User: The target is a serine/threonine protein phosphatase from an unclassified Ciceribacter, possibly just one domain of it.

Target sequence: MATMIFTCVNSFAALITDEDAVNWLDWGGVATVSAYSSRPVPDFENIAADIRRVFPRHAELLENALTFKEIGRFCFVHAGIRPGVQLARQTEYDLRWIRAGFLDHIDGFGHVVLHGHTITKSLWPEVYSNRIALDTGAYRTGRLSAAVVRRDALSHFVCTELTETGAIHVGEWQPD

Starting minibinder: NIDALLVLQLPNGDIIVIYVGSPDPDEDESSLSEEERKAMEESNELLKKPLKAILKAIAEMDNQ

Here is the predicted structure of the unmutated complex.
């Protein structure tokens, strides 16, 4: 499947709770985490602290690689970016938590920012000229959304639907 | 608490971006009441089925 996995996470420990998180880690995340942990993998909540303690230089690089990612014209980030601030000077707090100032900014950022954190009003993915909002409130709605970026452009979305019987349906979706 | 933007680069060059998260307005789990923590754990359990389904669908895309 994927040959490289990057995450922009609010908490490093959030990724191991079941079989799907384990499968994600098998594609690259587990090898990275296991190489740095001084404890069994189930103690995932403390893995970031262990990496920083045991491999401070590698922990520094990994932390920088996990706060945002640029690929082509896209910037991938958990929450967003502060307008008017260079990416290299963004605070980690803003990258993880920003809402106001970012969400209502109408001008370009120099990248198309693909982000979550703030649930869209439509409860579908929302596309703006400067950003793509991907948080569709899955924990409440059962709609988990993925963006497909192909050849440096947004192609479409893949969304789940939770039926009243508990069945999960997965389909492609595009905005009008 | 699951709270992540996952970026997957597929062998065919496609990039898949998935947001998995529980938007708790409190920024720190250590500040949560016991009732809030339990509700958050229940919300995280509800994320697991959709996450499994979407990862499976993405794996099927990669085989095409």
């Amino acid at each position: 499947m994927a040959t490289m996995i990057f995450t922009c996470v609010n908490s490093f420990a959030a990724l191991i709770t079941d079989e799907d998180a384990v499968n994600w880690l098998d594609w690259g995340g587990v090898a990275t985490v296991s190489a740095y942990s001084s404890r069994p993998v189930p103690d995932f909540e403390n893995i970031a602290a262990d990496i920083r303690r045991v491999f401070p230089r590698h922990a520094e690089l990994l932390e920088n690689a996990l706060t945002f990612k640029e690929i082509g014209r896209f910037c991938f980030v958990h929450a967003g970016i502060r307008p008017g601030v260079q990416l290299a000077r963004q605070t980690e707090y803003d990258l993880r938590w920003i809402r106001a100032g970012f969400l209502d900014h109408i001008d370009g950022f120099g990248h198309v920012v693909l982000h979550g954190h703030t649930i869209t009003k439509s409860l579908w993915p929302e596309v703006y000229s400067n950003r793509i909002a991907l948080d569709t409130g899955a924990y409440r709605t059962g709609r988990l959304s993925a963006a497909v970026v192909r050849r440096d452009a947004l192609s479409h979305f893949v969304c789940t639907e939770l039926t009243e019987t508990g069945a999960i349906h997965v389909g492609e979706w595009q905005p009008d | 608490n699951i709270d992540a933007l996952l970026v997957l680069q597929l062998p065919n060059g496609d990039i898949i971006v998935i947001y998995v998260g529980s938007p708790d307005p409190d920024e720190d789990e250590s500040s949560l009441s016991e009732e809030e923590r339990k509700a958050m754990e229940e919300s995280n359990e509800l994320l697991k089925k959709p996450l499994k389904a979407i990862l499976k669908a993405i794996a099927e895309m990669d085989n095409q």

All structures and outcomes here come from computational prediction, and real binding may differ.

The first round makes L46A and I54H in the binder. L46 only grazes the target's Y139, while I54, on the same helix, rests against L144, A146, V158 and T160. What happens?

Advisor: Predicted binding is essentially unchanged, so the starting design remains the reference, the best design so far. A46 sits against Y139. H54 keeps most of isoleucine's neighbors and hydrogen-bonds to the backbone of the target's L144, but loses A146. The new bond may offset a poorer nonpolar fit.

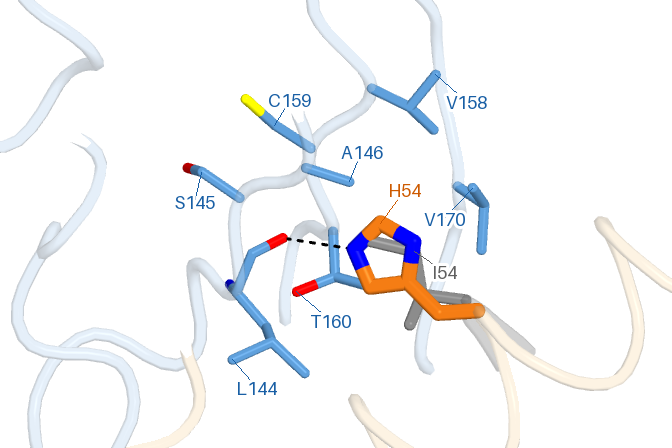
I54H beside target L144, A146, V158 and T160, with the old side chain gray, the new one orange and target residues blue. Dashes in these pictures mark polar contacts in a single prediction; a bond that most other predictions lack is treated as absent in the text.

User: What about A59W and D62E? Both lie late in the binder's helix, without lasting target contact.

Advisor: The predicted effect is neutral. Neither new side chain finds a steady partner, which probably explains why the added bulk matters little.

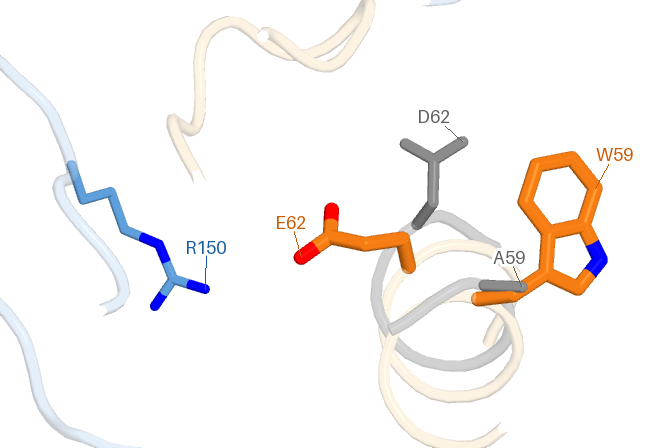
A59W and D62E with target R150, the old binder overlaid on the new pose.

User: Next come N1I and V17D. N1 brushes the target's A14. V17, in the binder's second strand, contacts target F76 and L134 and pairs its backbone with A147.

Advisor: This pair is predicted to impair binding. I1 remains peripheral. D17 keeps the backbone pairing but places a carboxylate among target F76, L114 and L134. Taking a charge out of water into such oily surroundings is costly, making V17D the likelier cause.

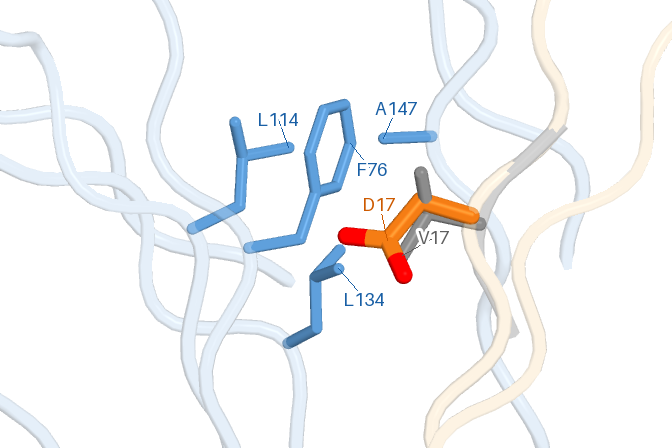
V17D among target F76, L114, L134 and A147.

User: And I2M, E27V and K48R? Binder I2 touches the target's A14, E27 sits in a loop with no steady partner, and K48 meets the target's D18.

Advisor: No real change in binding is predicted. M2 leans on the target's L15 instead, while V27 and R48 make no stable contact. The contact with D18 appears dispensable.

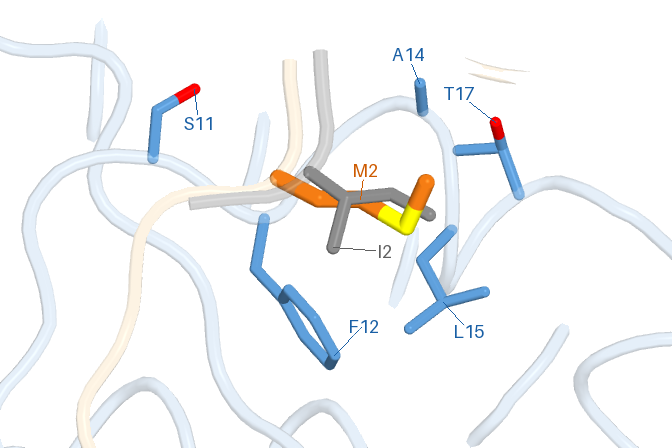
I2M near target F12, A14 and L15.

User: D3T and L8V alter the binder's first strand. D3 hydrogen-bonds to target N10 and H78 and pairs its backbone with N10, and L8 lies against the target's I5.

Advisor: The complex is predicted to be about as stable, though the pose moves. T3 still touches H78 but loses the hydrogen bonds, and V8 only skims the target's N-terminal residues. Neither original side chain seems essential.

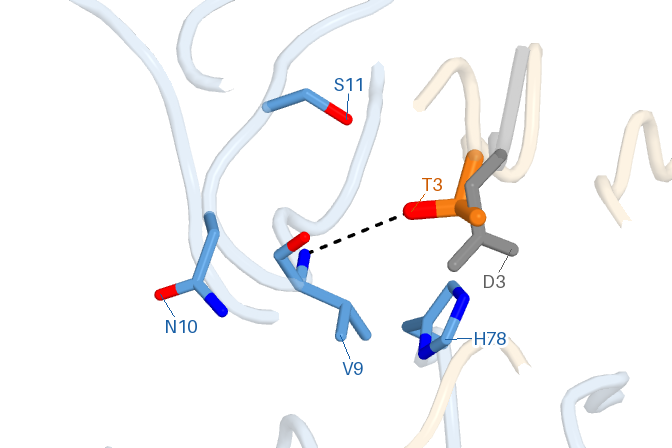
D3T near target N10 and H78.

User: How do L51Y and I58W fare? In the binder's helix, L51 contacts the target's L144, and I58 has no consistent partner.

Advisor: They are predicted to destabilize the complex. Y51 still reaches L144 and W58 finds no partner, but the pose shifts and the helix loses contacts with target W27, V158 and I168. The large rings may disturb how the helix seats, though their effects cannot be separated.

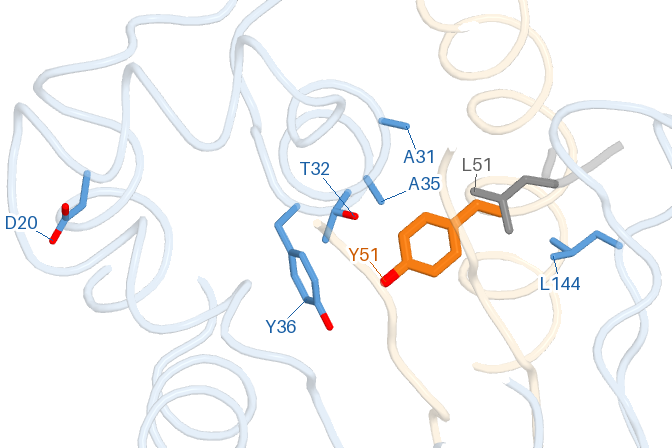
L51Y with target D20, T32, Y36 and L144.

User: Now take D3I, L6I and V17A. Binder D3 bonds to target N10 and H78, L6 touches T7, and V17 sits against F76 and L134.

Advisor: Predicted binding holds steady. I3 keeps the backbone pairing with N10 without the side-chain bonds, and I6 adds the target's L25. A17 contacts F76 and L114 and stays paired with A147. This site apparently accepts a smaller nonpolar residue more readily than a charge.

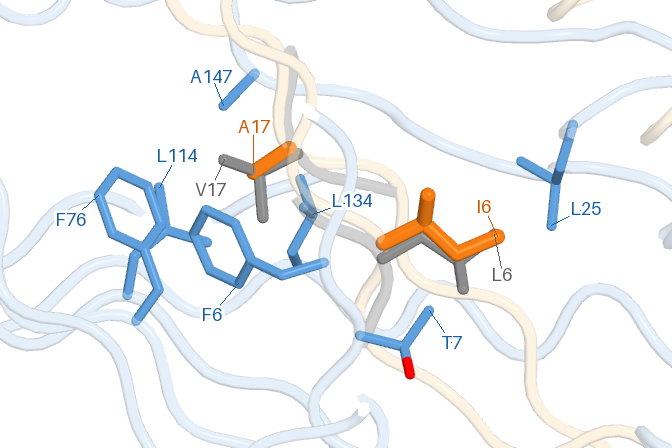
V17A and L6I with target T7, L25, F76, L114 and A147.

User: What of N1Q, L5M and I16F? Binder N1 grazes target A14, L5 lies against F76 and V77 while pairing with C8, and I16 touches V148.

Advisor: The predicted effect is negligible. Q1 stays marginal, M5 retains leucine's contacts and adds the target's H115, and F16 still meets V148. These swaps probably preserve enough of the original chemistry to make little difference.

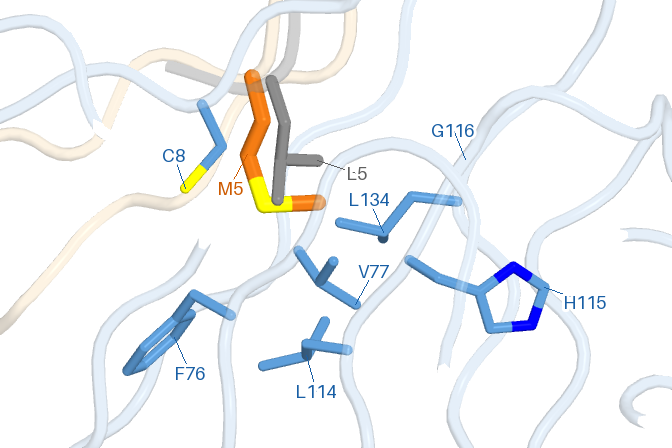
L5M with target C8, F76, V77 and H115.

User: The next round has L8M, D14N and I16Y. Binder L8 touches target I5, D14 forms a salt bridge with R150, and I16 rests on V148.

Advisor: Binding is predicted to stay about level. M8 makes only glancing contacts, Y16 keeps V148, and N14 touches R150 without the salt bridge. That charge pair seems optional, although new binder contacts with target L15, W27 and V158 could be compensating.

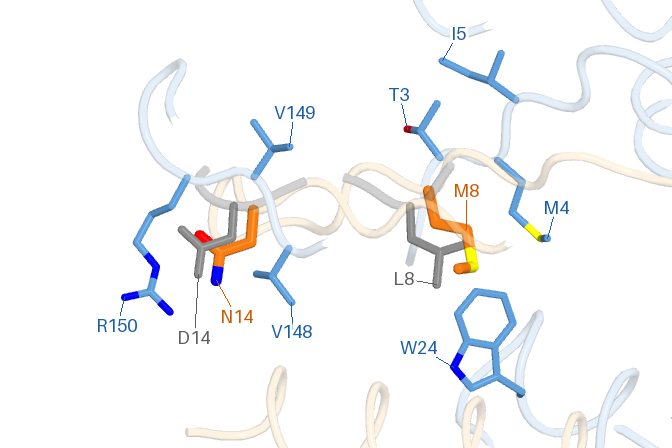
L8M and D14N with target I5, W24 and R150.

User: And E27D, K48A and L51H? Binder E27 has no steady contact, K48 touches the target's D18, and L51 its L144.

Advisor: The predicted effect is negative, and the pose changes. D27 and A48 have no lasting partners. H51 touches target W27 and L144 and hydrogen-bonds to the backbone of the target's D26. Both rounds replacing L51 with a polar ring fare worse, suggesting leucine suits this spot, but neither isolates that mutation.

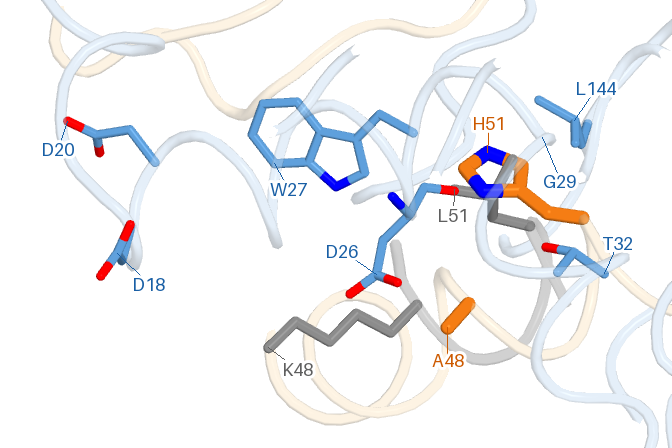
L51H and K48A with target D18, D26, W27 and L144.

User: What if L6W accompanies I58W? Binder L6 contacts the target's T7, and I58 touches nothing consistently.

Advisor: Together they are predicted to impair binding. W6 spreads across target I5, T7, W24 and L62 as the pose shifts, while W58 again lacks a partner, so extra contact does not guarantee a better fit. I58W appears in both this round and an earlier unfavorable one, making it a suspect, but the contacts do not settle the cause.

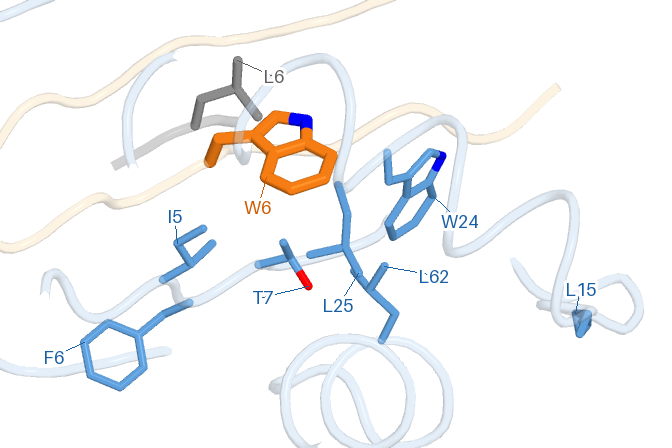
L6W among target I5, T7, W24 and L62.

User: Then there are Q9P and E27V. Binder Q9 pairs its backbone with target T3 and M4 and touches I71. E27 has no regular partner.

Advisor: Predicted stability is much the same. Proline has no backbone NH to donate, and the pairing disappears as the pose moves, leaving P9 just brushing the target's A31. V27 remains unengaged. This end of the first strand seems to contribute little.

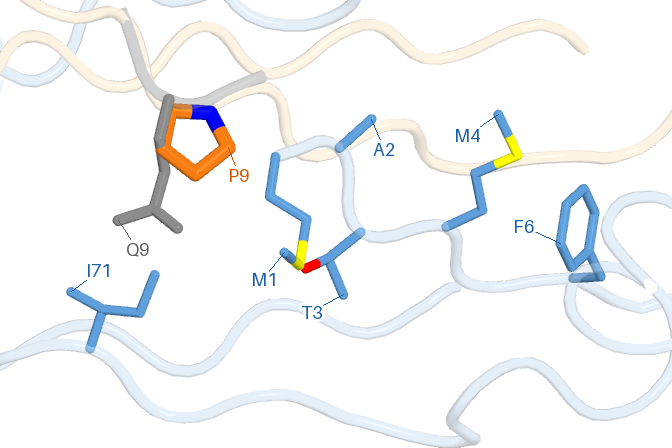
Q9P with target T3, M4 and I71.

User: How about P11K, I54M and A57R? The binder's loop residue P11 touches target M1. In the helix, I54 contacts L144, A146, V158 and T160, and A57 contacts V170.

Advisor: These are predicted to improve binding, and the design becomes the reference. In a shifted pose, K11 only grazes the target's N10. M54 keeps all of isoleucine's partners and adds S145 and C159, while R57 lies against V170 and hydrogen-bonds to its backbone. Flexible methionine may fit this patch more fully, with arginine securing the helix nearby, but no single mutation can take the credit.

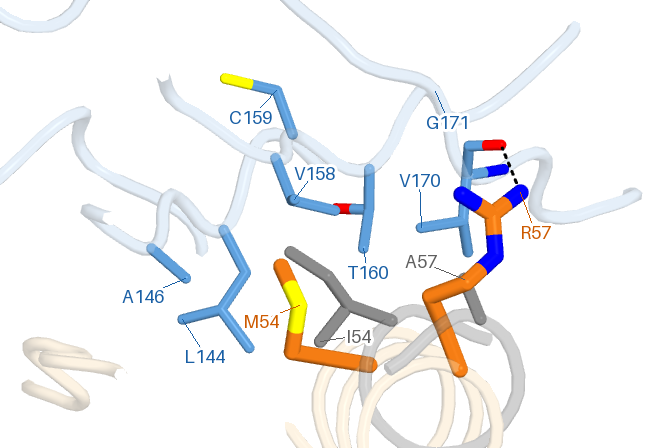
I54M and A57R with target L144, A146, V158, C159, T160 and V170.

User: On that reference, what do I2M, I16V and V17A do? Binder I2 now touches target L25, I16 touches V148, and V17 contacts F76, L114 and L134 while pairing with A147.

Advisor: They leave predicted binding about where it was, though the pose shifts. M2 and V16 make only light contact, and A17 loses L134. The pairing with A147 survives, and binder Y19 gains backbone pairing with the target's S145, which may help the strand tolerate smaller side chains.

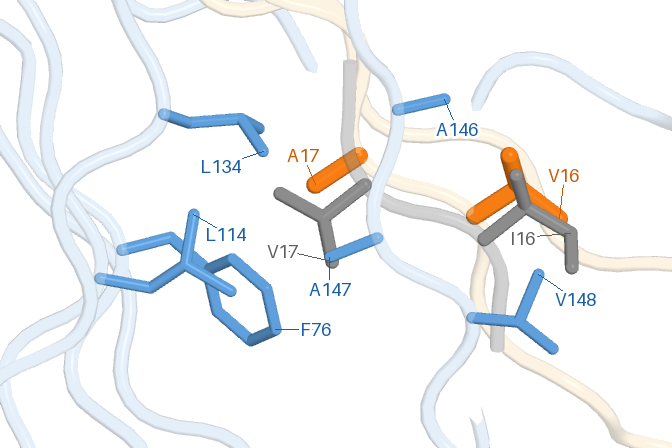
V17A and I16V with target F76, L114, L134, A147 and V148.

User: Next are P25E and P50L. Binder P25 is a loop residue without steady contact, and P50, in the helix, touches target G142, T160 and I168.

Advisor: The pair is predicted to stabilize the complex and is carried forward as the new reference. E25 finds no partner. L50 gives up T160 but reaches A138 and L144 as well as G142 and I168, and the helix gains contacts with target Y139 and L162. Leucine probably fills this nonpolar patch better and favors a regular helix, although a contribution from P25E cannot be excluded.

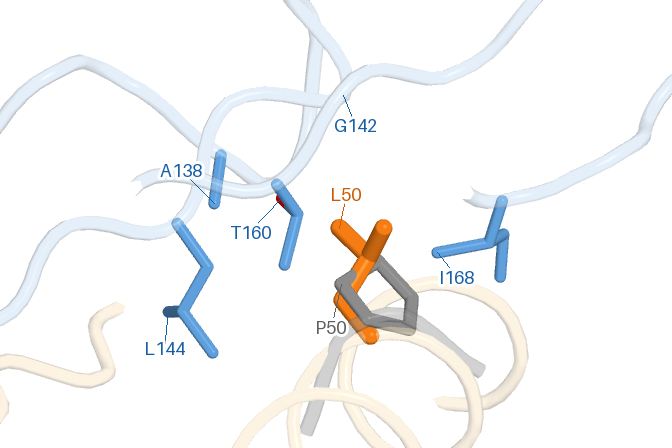
P50L with target A138, G142, L144, T160 and I168.

User: What about L50K and D62S? Binder L50 sits among target A138, G142, L144 and I168, while D62 has no steady contact.

Advisor: Here the predicted effect is negative, with a shifted pose. S62 makes no lasting contact. K50 hydrogen-bonds to the backbone of the target's A138 but lies among G142, L144, L162 and I168. That bond probably cannot repay the cost of putting a charge in nonpolar surroundings.

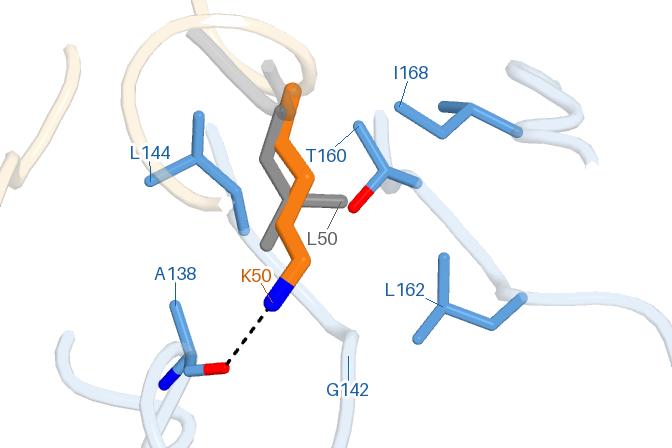
L50K with target A138, G142, L144, L162 and I168.

User: And N1S, I2M and D26G? None of these binder loop residues holds a steady contact in the reference.

Advisor: No appreciable change in binding is predicted. S1 stays free, M2 touches the target's L25, and G26 skims its W97. Such peripheral contacts seem to add little.

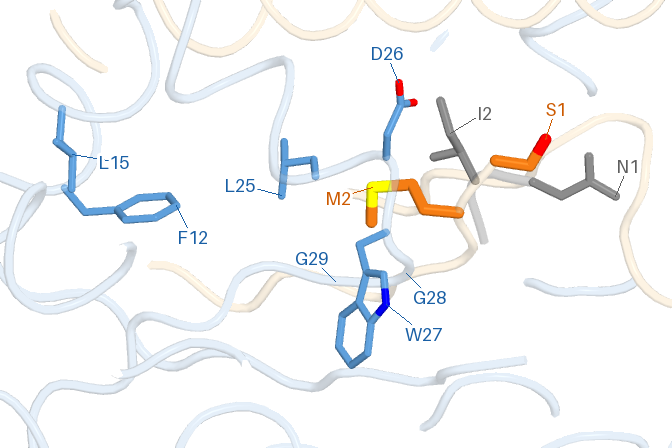
I2M and N1S with target F12, L15, L25 and W27.

User: Which design comes out best overall, and what does this target want?

Advisor: The best carries P11K, P25E, P50L, I54M and A57R. It is predicted to bind better than the start, with a confidently modelled interface.

Final sequence: NIDALLVLQLKNGDIIVIYVGSPDEDEDESSLSEEERKAMEESNELLKKLLKAMLKRIAEMDNQ

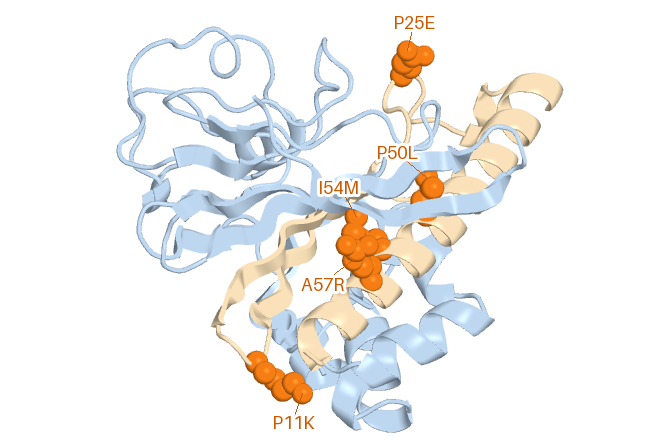
The whole final complex, with the target pale blue, the binder pale orange and side chains that differ from the start as orange spheres.

The predictions favor a binder that extends the target's sheet and covers the adjoining nonpolar surface with a helix. Binder V7, I15, V17 and Y19 pair their backbones with target F6, V149, A147 and S145, respectively. Nonpolar side chains suit binder positions 5 and 17, beside the target's F76. Y19 lies against H78 and L134 and hydrogen-bonds to the H117 backbone, though it is never varied.

On the helix, the predictions favor leucine at 50 and 51 and methionine at 54, all meeting the target's L144, with arginine at 57 reaching the V170 backbone. These preferences are inferred from combined mutations. The binder's N-terminus and positions 8, 9, 14 and 16 appear tolerant. The changes to avoid are those accompanying weaker predicted binding: charge at 17 or 50, polar rings at 51, and tryptophan at 58 or possibly 6.